# Mutating a minibinder against an ArsR-type protein

The target is an HTH arsR-type domain-containing protein from Alphaproteobacteria.

Target sequence: MKEDKTMENPAVTQGSKLLKALGNKKRLEVMYILREGEQKVGDLEKIIGLSQSALSQHLAVLRSAGIVDTRRQAQAIYYSVKNDNAVRLLKMLDDIYN

Starting minibinder: SEEEKELTKKIMRLAAKARKRLLKKLSEEEADELLEIIMEFAETAVELAEEKSPLSPSTIYKFADRIIEAGTEIVLGEN

Predicted starting complex, target first:
Amino acid sequence: MKEDKTMENPAVTQGSKLLKALGNKKRLEVMYILREGEQKVGDLEKIIGLSQSALSQHLAVLRSAGIVDTRRQAQAIYYSVKNDNAVRLLKMLDDIYN
Amino acid sequence: SEEEKELTKKIMRLAAKARKRLLKKLSEEEADELLEIIMEFAETAVELAEEKSPLSPSTIYKFADRIIEAGTEIVLGEN
């Protein structure tokens, strides 16, 4: 980037990173699924209808933003939500359907 | 429609309120950049909600209000 316009305050930097990561329809759809519990990556592929490589790129963005965590069990990789602000946003968005 | 035009005005006021709050701690350039991020997130969230069923303008406004406020709070910390 030619000039760093990112704020130096850690809360601002992390908050903007979170909102950028969730400002994508496919990534927000993934988060809606994960709000109910952790999911295998293979199951996410089926539900979202993305190729493995496309889903992997979206999941990498979410992981890089500190929104999701991974857990390995045998040959399966599970994704879960770990960010408190992401959880709070998802709960608020869930009210949209009530 | 008139209802849609009124909704746009109301959402612009929400954006202006959020911008004013961001400017208390940030430069104009930083506030405008973060406001764009907040508004893009809000638009995405509303669009995803609309995929399940159409939302009335008043419901869209209520959701946008809550989402923009939460996004602003998150960017600024615990305020």

All structures and binding effects described here were computed, not measured.

1. The first mutant combined E30K and T44D in the binder's second helix. E30 had rested against the target's M7, and T44 against its G23, N24 and K25. The complex was predicted to form far less readily, and the starting design stayed. K30 only grazed target V12, while D44 hydrogen-bonded to the backbone of N24 but lost threonine's snug fit. Either lost contact could have been responsible.

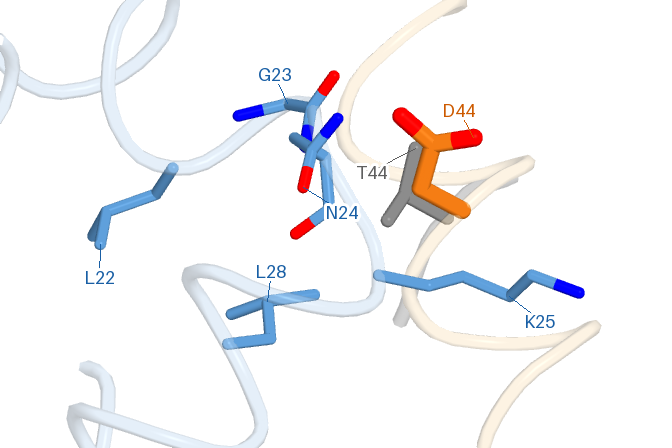
T44D near target G23, N24 and K25, with the old side chain in gray, the new one in orange and the target's residues in blue. These views use one predicted model apiece and draw its polar contacts as dashes; the description keeps to bonds found in a majority of the models.

2. F41V replaced a helix 2 phenylalanine that sat among the target's L19, L22 and L89. Predicted affinity was compromised, and the mutation was dropped. Of those leucines, valine reached only L19. Despite new contacts elsewhere, the small side chain probably left this greasy pocket underfilled.

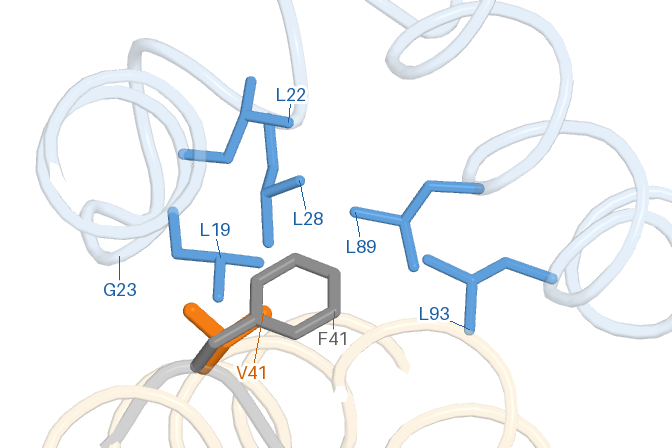
F41V with target L19, L22 and L89.

3. E51F changed a helix 2 glutamate that formed a salt bridge with target K25 but also lay near the like-charged E29. The modelled interaction was essentially unaffected, so E51 stayed. The phenylalanine just brushed K25. Losing an attraction and a repulsion together may have evened out.

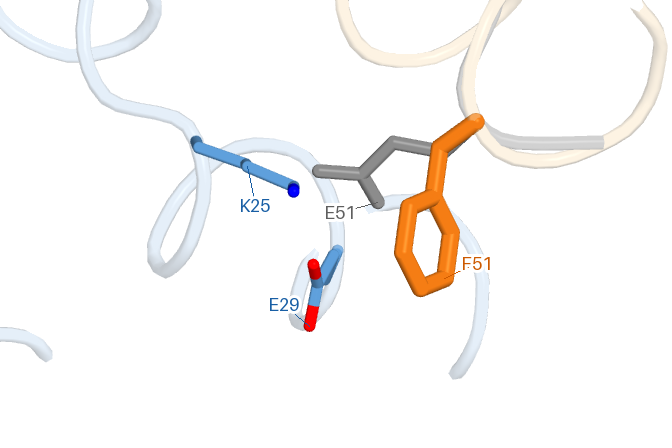
E51F beside target K25 and E29.

4. F41H put histidine in place of the ring lodged among target L19, L22 and L89. The complex was predicted to form much less readily, and F41 was retained. The mutant could not be placed reliably on the target. Histidine is aromatic but polar, and leucine side chains offer its nitrogens no hydrogen-bond partners, which may explain the loss.

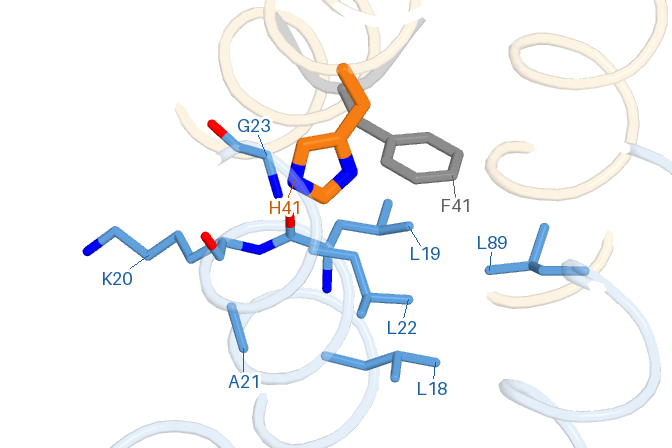
F41H, overlaid on the earlier design's pose, with target L19, L22 and L89.

5. A45K lengthened a helix 2 alanine that made only glancing contact with target L28 and L93. Computed affinity was about unaltered, and the mutation was not kept. Lysine lay along the target's L28, Y32, L93 and Y97, presumably using the hydrocarbon part of its side chain. Some contacts made by the binder's R66 and I74 disappeared, perhaps cancelling any gain.

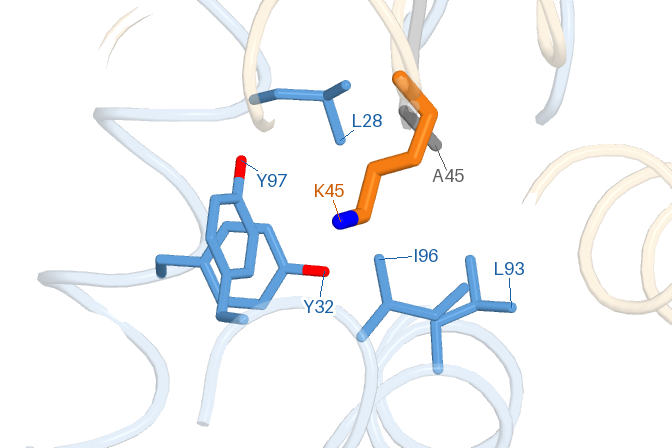
A45K among target L28, Y32, L93 and Y97.

6. I74L altered a residue in the binder's third helix that touched target G15, L18, N85 and L89. The predicted interaction benefited, and this mutant became the best design so far. Leucine kept G15, L18 and N85 but traded L89 for L19. The two side chains are equally large and hydrophobic, so shape probably mattered. Leucine branches farther from the backbone and also tends to favor helices.

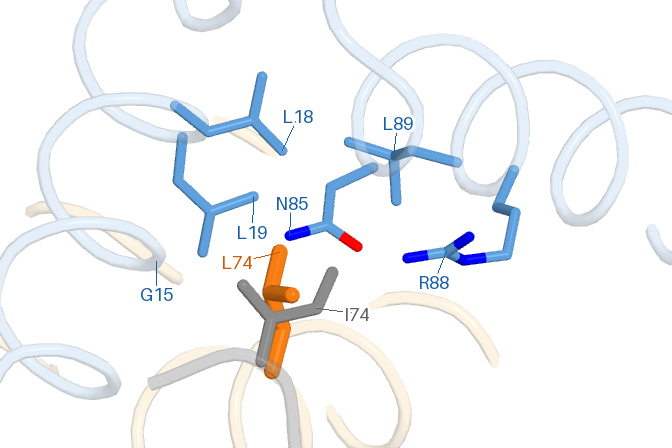
I74L with target G15, L18, L19, N85 and L89.

7. L48E and I67R were made together on the I74L design. L48, in helix 2, had nestled among target K25, L28, E29 and Y32, while I67, in helix 3, met L93. The complex was predicted to form far less readily, and both mutations were discarded. No dependable binding arrangement emerged. Each put a charge where a hydrophobic side chain had been, and E48 may also have been repelled by E29, but their effects could not be separated.

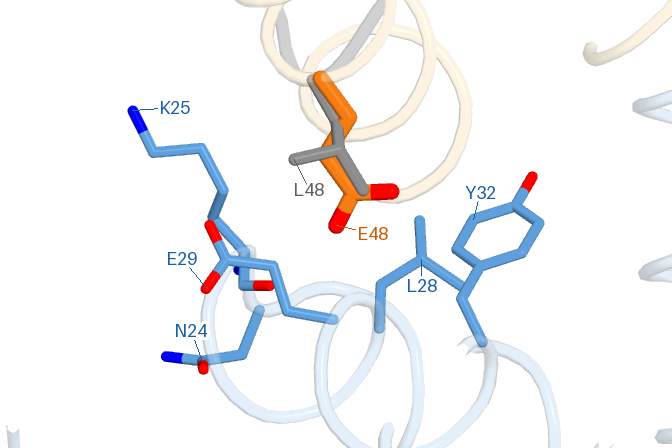
L48E, superimposed on the earlier design's pose, with target K25, L28, E29 and Y32.

8. I38H changed a helix 2 residue that only skimmed target L19. Predicted affinity was severely compromised, so I38 stayed. The mutant's position on the target was uncertain. So light a contact does not explain the loss, though isoleucine may support the binder's own core in a way a polar ring cannot.

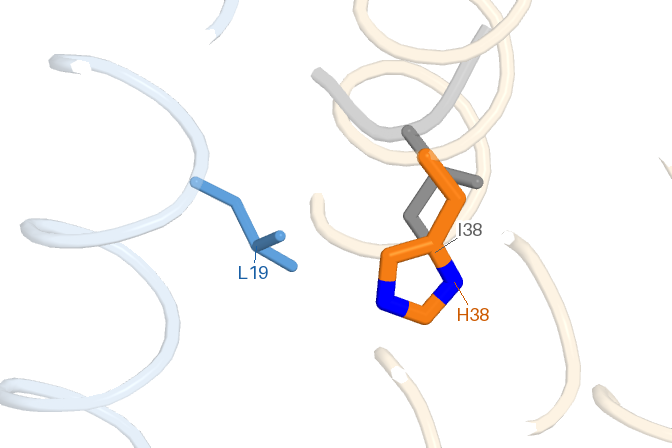
I38H near target L19.

9. A45S was paired with A70P. In the best design so far, A45 touched target L93 and shared a backbone hydrogen bond with Y97, and A70, in helix 3, touched M92. The modelled interaction suffered badly, and neither mutation was kept. S45 held the hydrogen bond but lost L93, while P70 still met M92. Proline lacks the backbone NH that a helix relies on, so it may have strained helix 3, although serine could also have contributed.

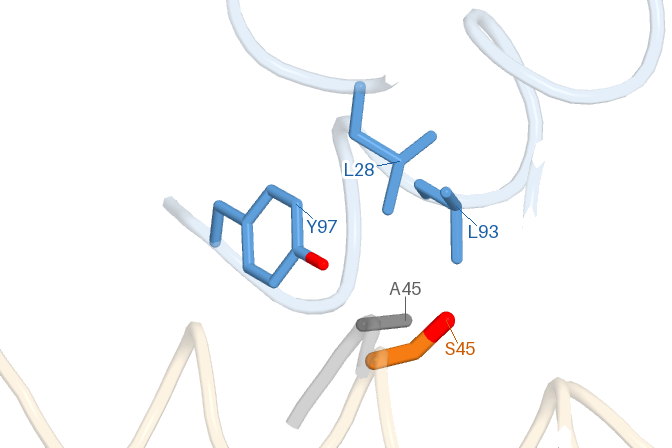
A45S with target L28, L93 and Y97.

10. E51D and A70Y came next. E51 was salt-bridged to target K25 and close to E29, and A70 lay against M92. The complex was predicted to form more readily, and both mutations joined I74L in the best design so far. D51 preserved the glutamate's contacts, including the unfavorable closeness to E29, while Y70 reached L89 as well as M92. Covering more hydrophobic surface is a plausible reason for the gain, but neither mutation was tested alone.

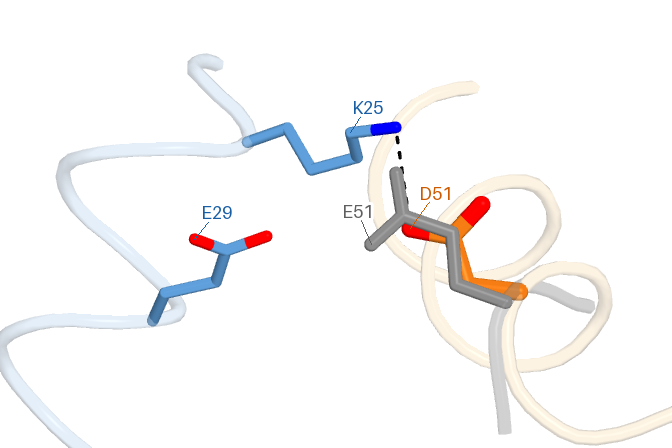
E51D beside target K25 and E29.

11. L22M changed the binder's own L22, a helix 1 residue with no consistent contact with the target. Computed affinity was essentially unaltered, and leucine stayed. Methionine did not engage the target either, and a few contacts came and went elsewhere. Exchanging similar hydrophobic residues away from the interface probably mattered little.

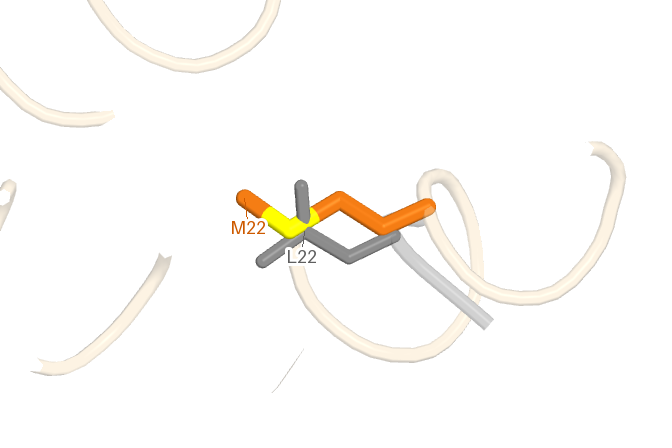
L22M in the binder, with no target residue close enough to draw.

12. K62R swapped a helix 3 lysine that had no lasting hold on the target. The predicted interaction was about the same, and the mutation was not carried forward. Arginine kept the positive charge and likewise found no regular partner, which likely explains the indifference.

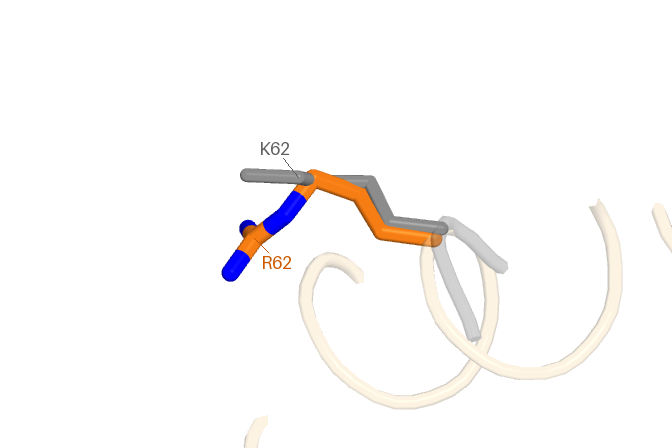
K62R, with no target residue near enough to show.

13. E33D and V75I were introduced together. E33, in helix 2, stood clear of the target, while V75, in helix 3, touched its G15. The complex was predicted to form about as readily, so the best design so far stood. D33 remained out of contact, but I75 spread across target V12, G15, S16 and L19. The wider contact brought no net gain, possibly because aspartate is a poorer helix former than glutamate.

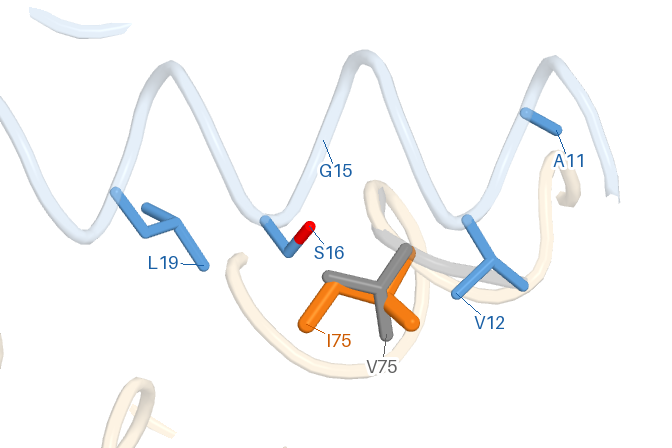
V75I with target V12, G15, S16 and L19.

14. The next mutant carried E30T and G71S. E30 now lay against target T6, and G71, in helix 3, was only just within reach of L19. Predicted affinity was about unaltered, and neither mutation was adopted. T30 let go of the target, S71 settled against L19, and the binder's F41 lost its contact with L93. The E30 contact seemed dispensable, unless serine made up for it.

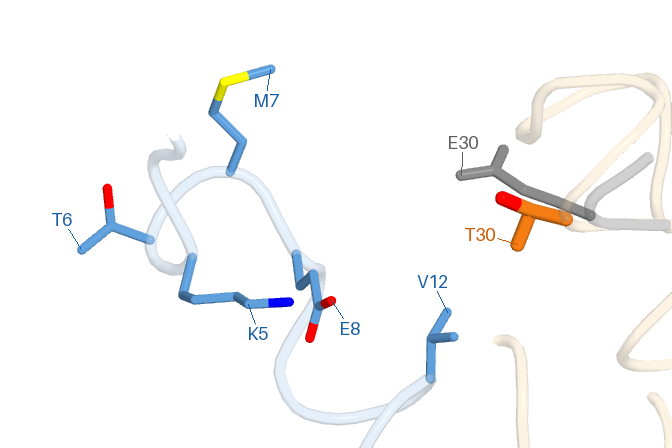
E30T near target T6, M7 and V12.

15. E33A was combined with A45D. E33 had no stable partner on the target, whereas A45 touched L93 and had the backbone hydrogen bond with Y97. The computed interaction suffered greatly, and the pair was rejected. The model gave no trustworthy placement for the mutant. Aspartate's short side chain may have held a charge against target L28 and L93, where the longer lysine could keep its charge farther out. A role for E33A could not be excluded.

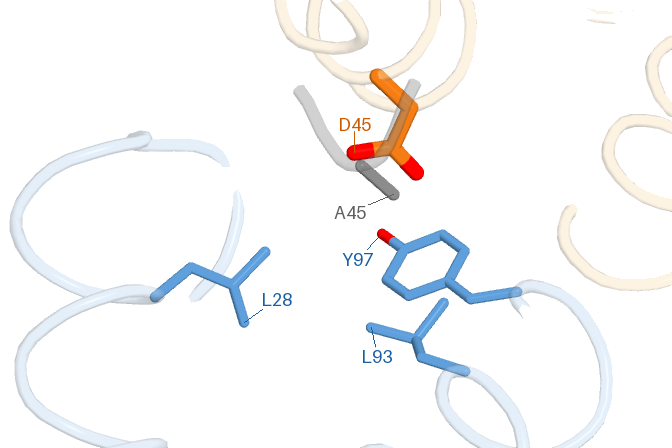
A45D, laid onto the earlier design's pose, with target L28, L93 and Y97.

16. A45E and F63M changed the alanine beside target L93 and Y97, and a helix 3 phenylalanine resting on I96 and Y97. The complex was predicted to form less readily, and both were dropped. E45 stretched along target L28, Y32, L93 and Y97, hydrogen-bonding to both tyrosines, and M63 kept the phenylalanine's partners. However, the binder's T44 lost its hydrogen bond to the G23 backbone, and L48 and D51 loosened from K25. Those losses, the cost of burying a carboxylate or the missing ring may have outweighed the new bonds.

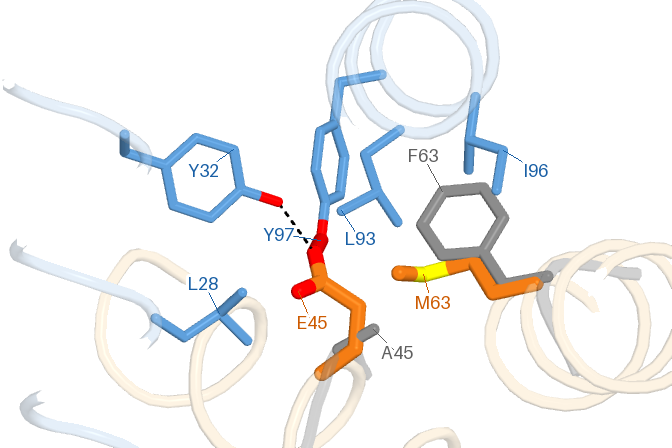
A45E and F63M with target L28, Y32, L93, I96 and Y97.

17. A49S and G71A altered a helix 2 alanine against target Y97 and the glycine at the fringe of L19. Modelled affinity was essentially unaltered, and neither was kept. S49 still met Y97 and A71 gained a contact with L19, while the binder's V75 slipped off G15. Both sites appeared to tolerate a modest change between small residues.

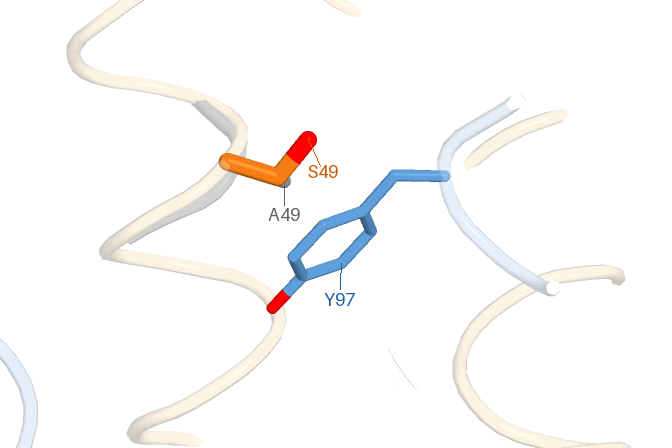
A49S beside target Y97.

18. F41I replaced the phenylalanine that now touched target L19, L22, L89 and L93. The predicted interaction suffered heavily, and F41 stayed. Isoleucine met L19, L22 and G23 but missed L89 and L93. The binder shifted on the target, and its T44 lost the hydrogen bond to G23. As with valine, hydrophobicity alone seemed insufficient without the ring's reach and flat shape.

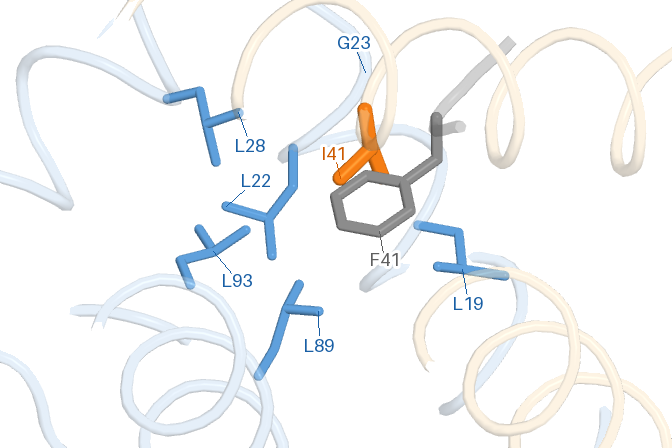
F41I with target L19, L22, G23, L89 and L93.

The best design overall was mutant 10, carrying E51D, A70Y and I74L. It was predicted to bind better than the starting design, with a confidently modelled interface.

Final minibinder: SEEEKELTKKIMRLAAKARKRLLKKLSEEEADELLEIIMEFAETAVELAEDKSPLSPSTIYKFADRIIEYGTELVLGEN

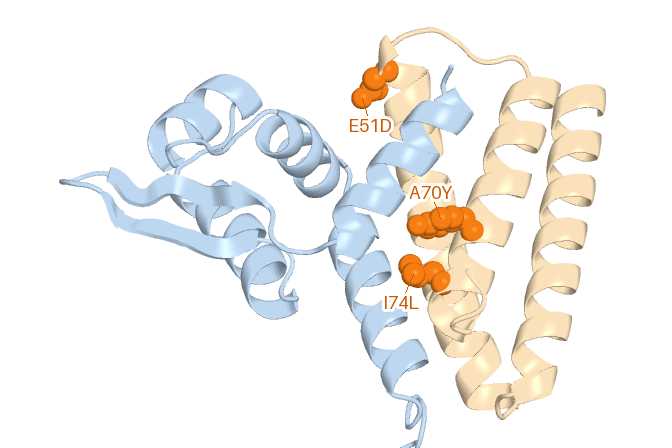
The final complex, with the target in pale blue, the binder in pale orange and the side chains that differ from the start as orange spheres.

The predictions favor a binder whose second and third helices cover the target's hydrophobic surface. At binder position 41 they favor phenylalanine, spanning target L19, L22, L89 and L93, over valine, isoleucine or histidine. Position 74 did better with leucine than isoleucine, next to target G15 and L19. Tyrosine at 70, against L89 and M92, was favored together with aspartate at 51, although the salt bridge from 51 to K25 appeared optional.

Around these, the modelled interface kept threonine at binder position 44, bonded to the target's G23 backbone, and hydrophobic side chains at 48 (against L28 and Y32), 63 (I96 and Y97) and 67 (L93). Alanine sufficed at 45, and lysine was tolerated. Binder positions 22, 30, 49, 62, 71 and 75 accepted mild changes without a predicted gain.

The predictions argue against histidine at 38 and, less certainly because they came in pairs, against acidic residues at 44, 45 or 48, arginine at 67 and proline within helix 3. Extra contacts alone often brought no predicted benefit, so what they favor most is a well-shaped hydrophobic fit, with charges left at the edge.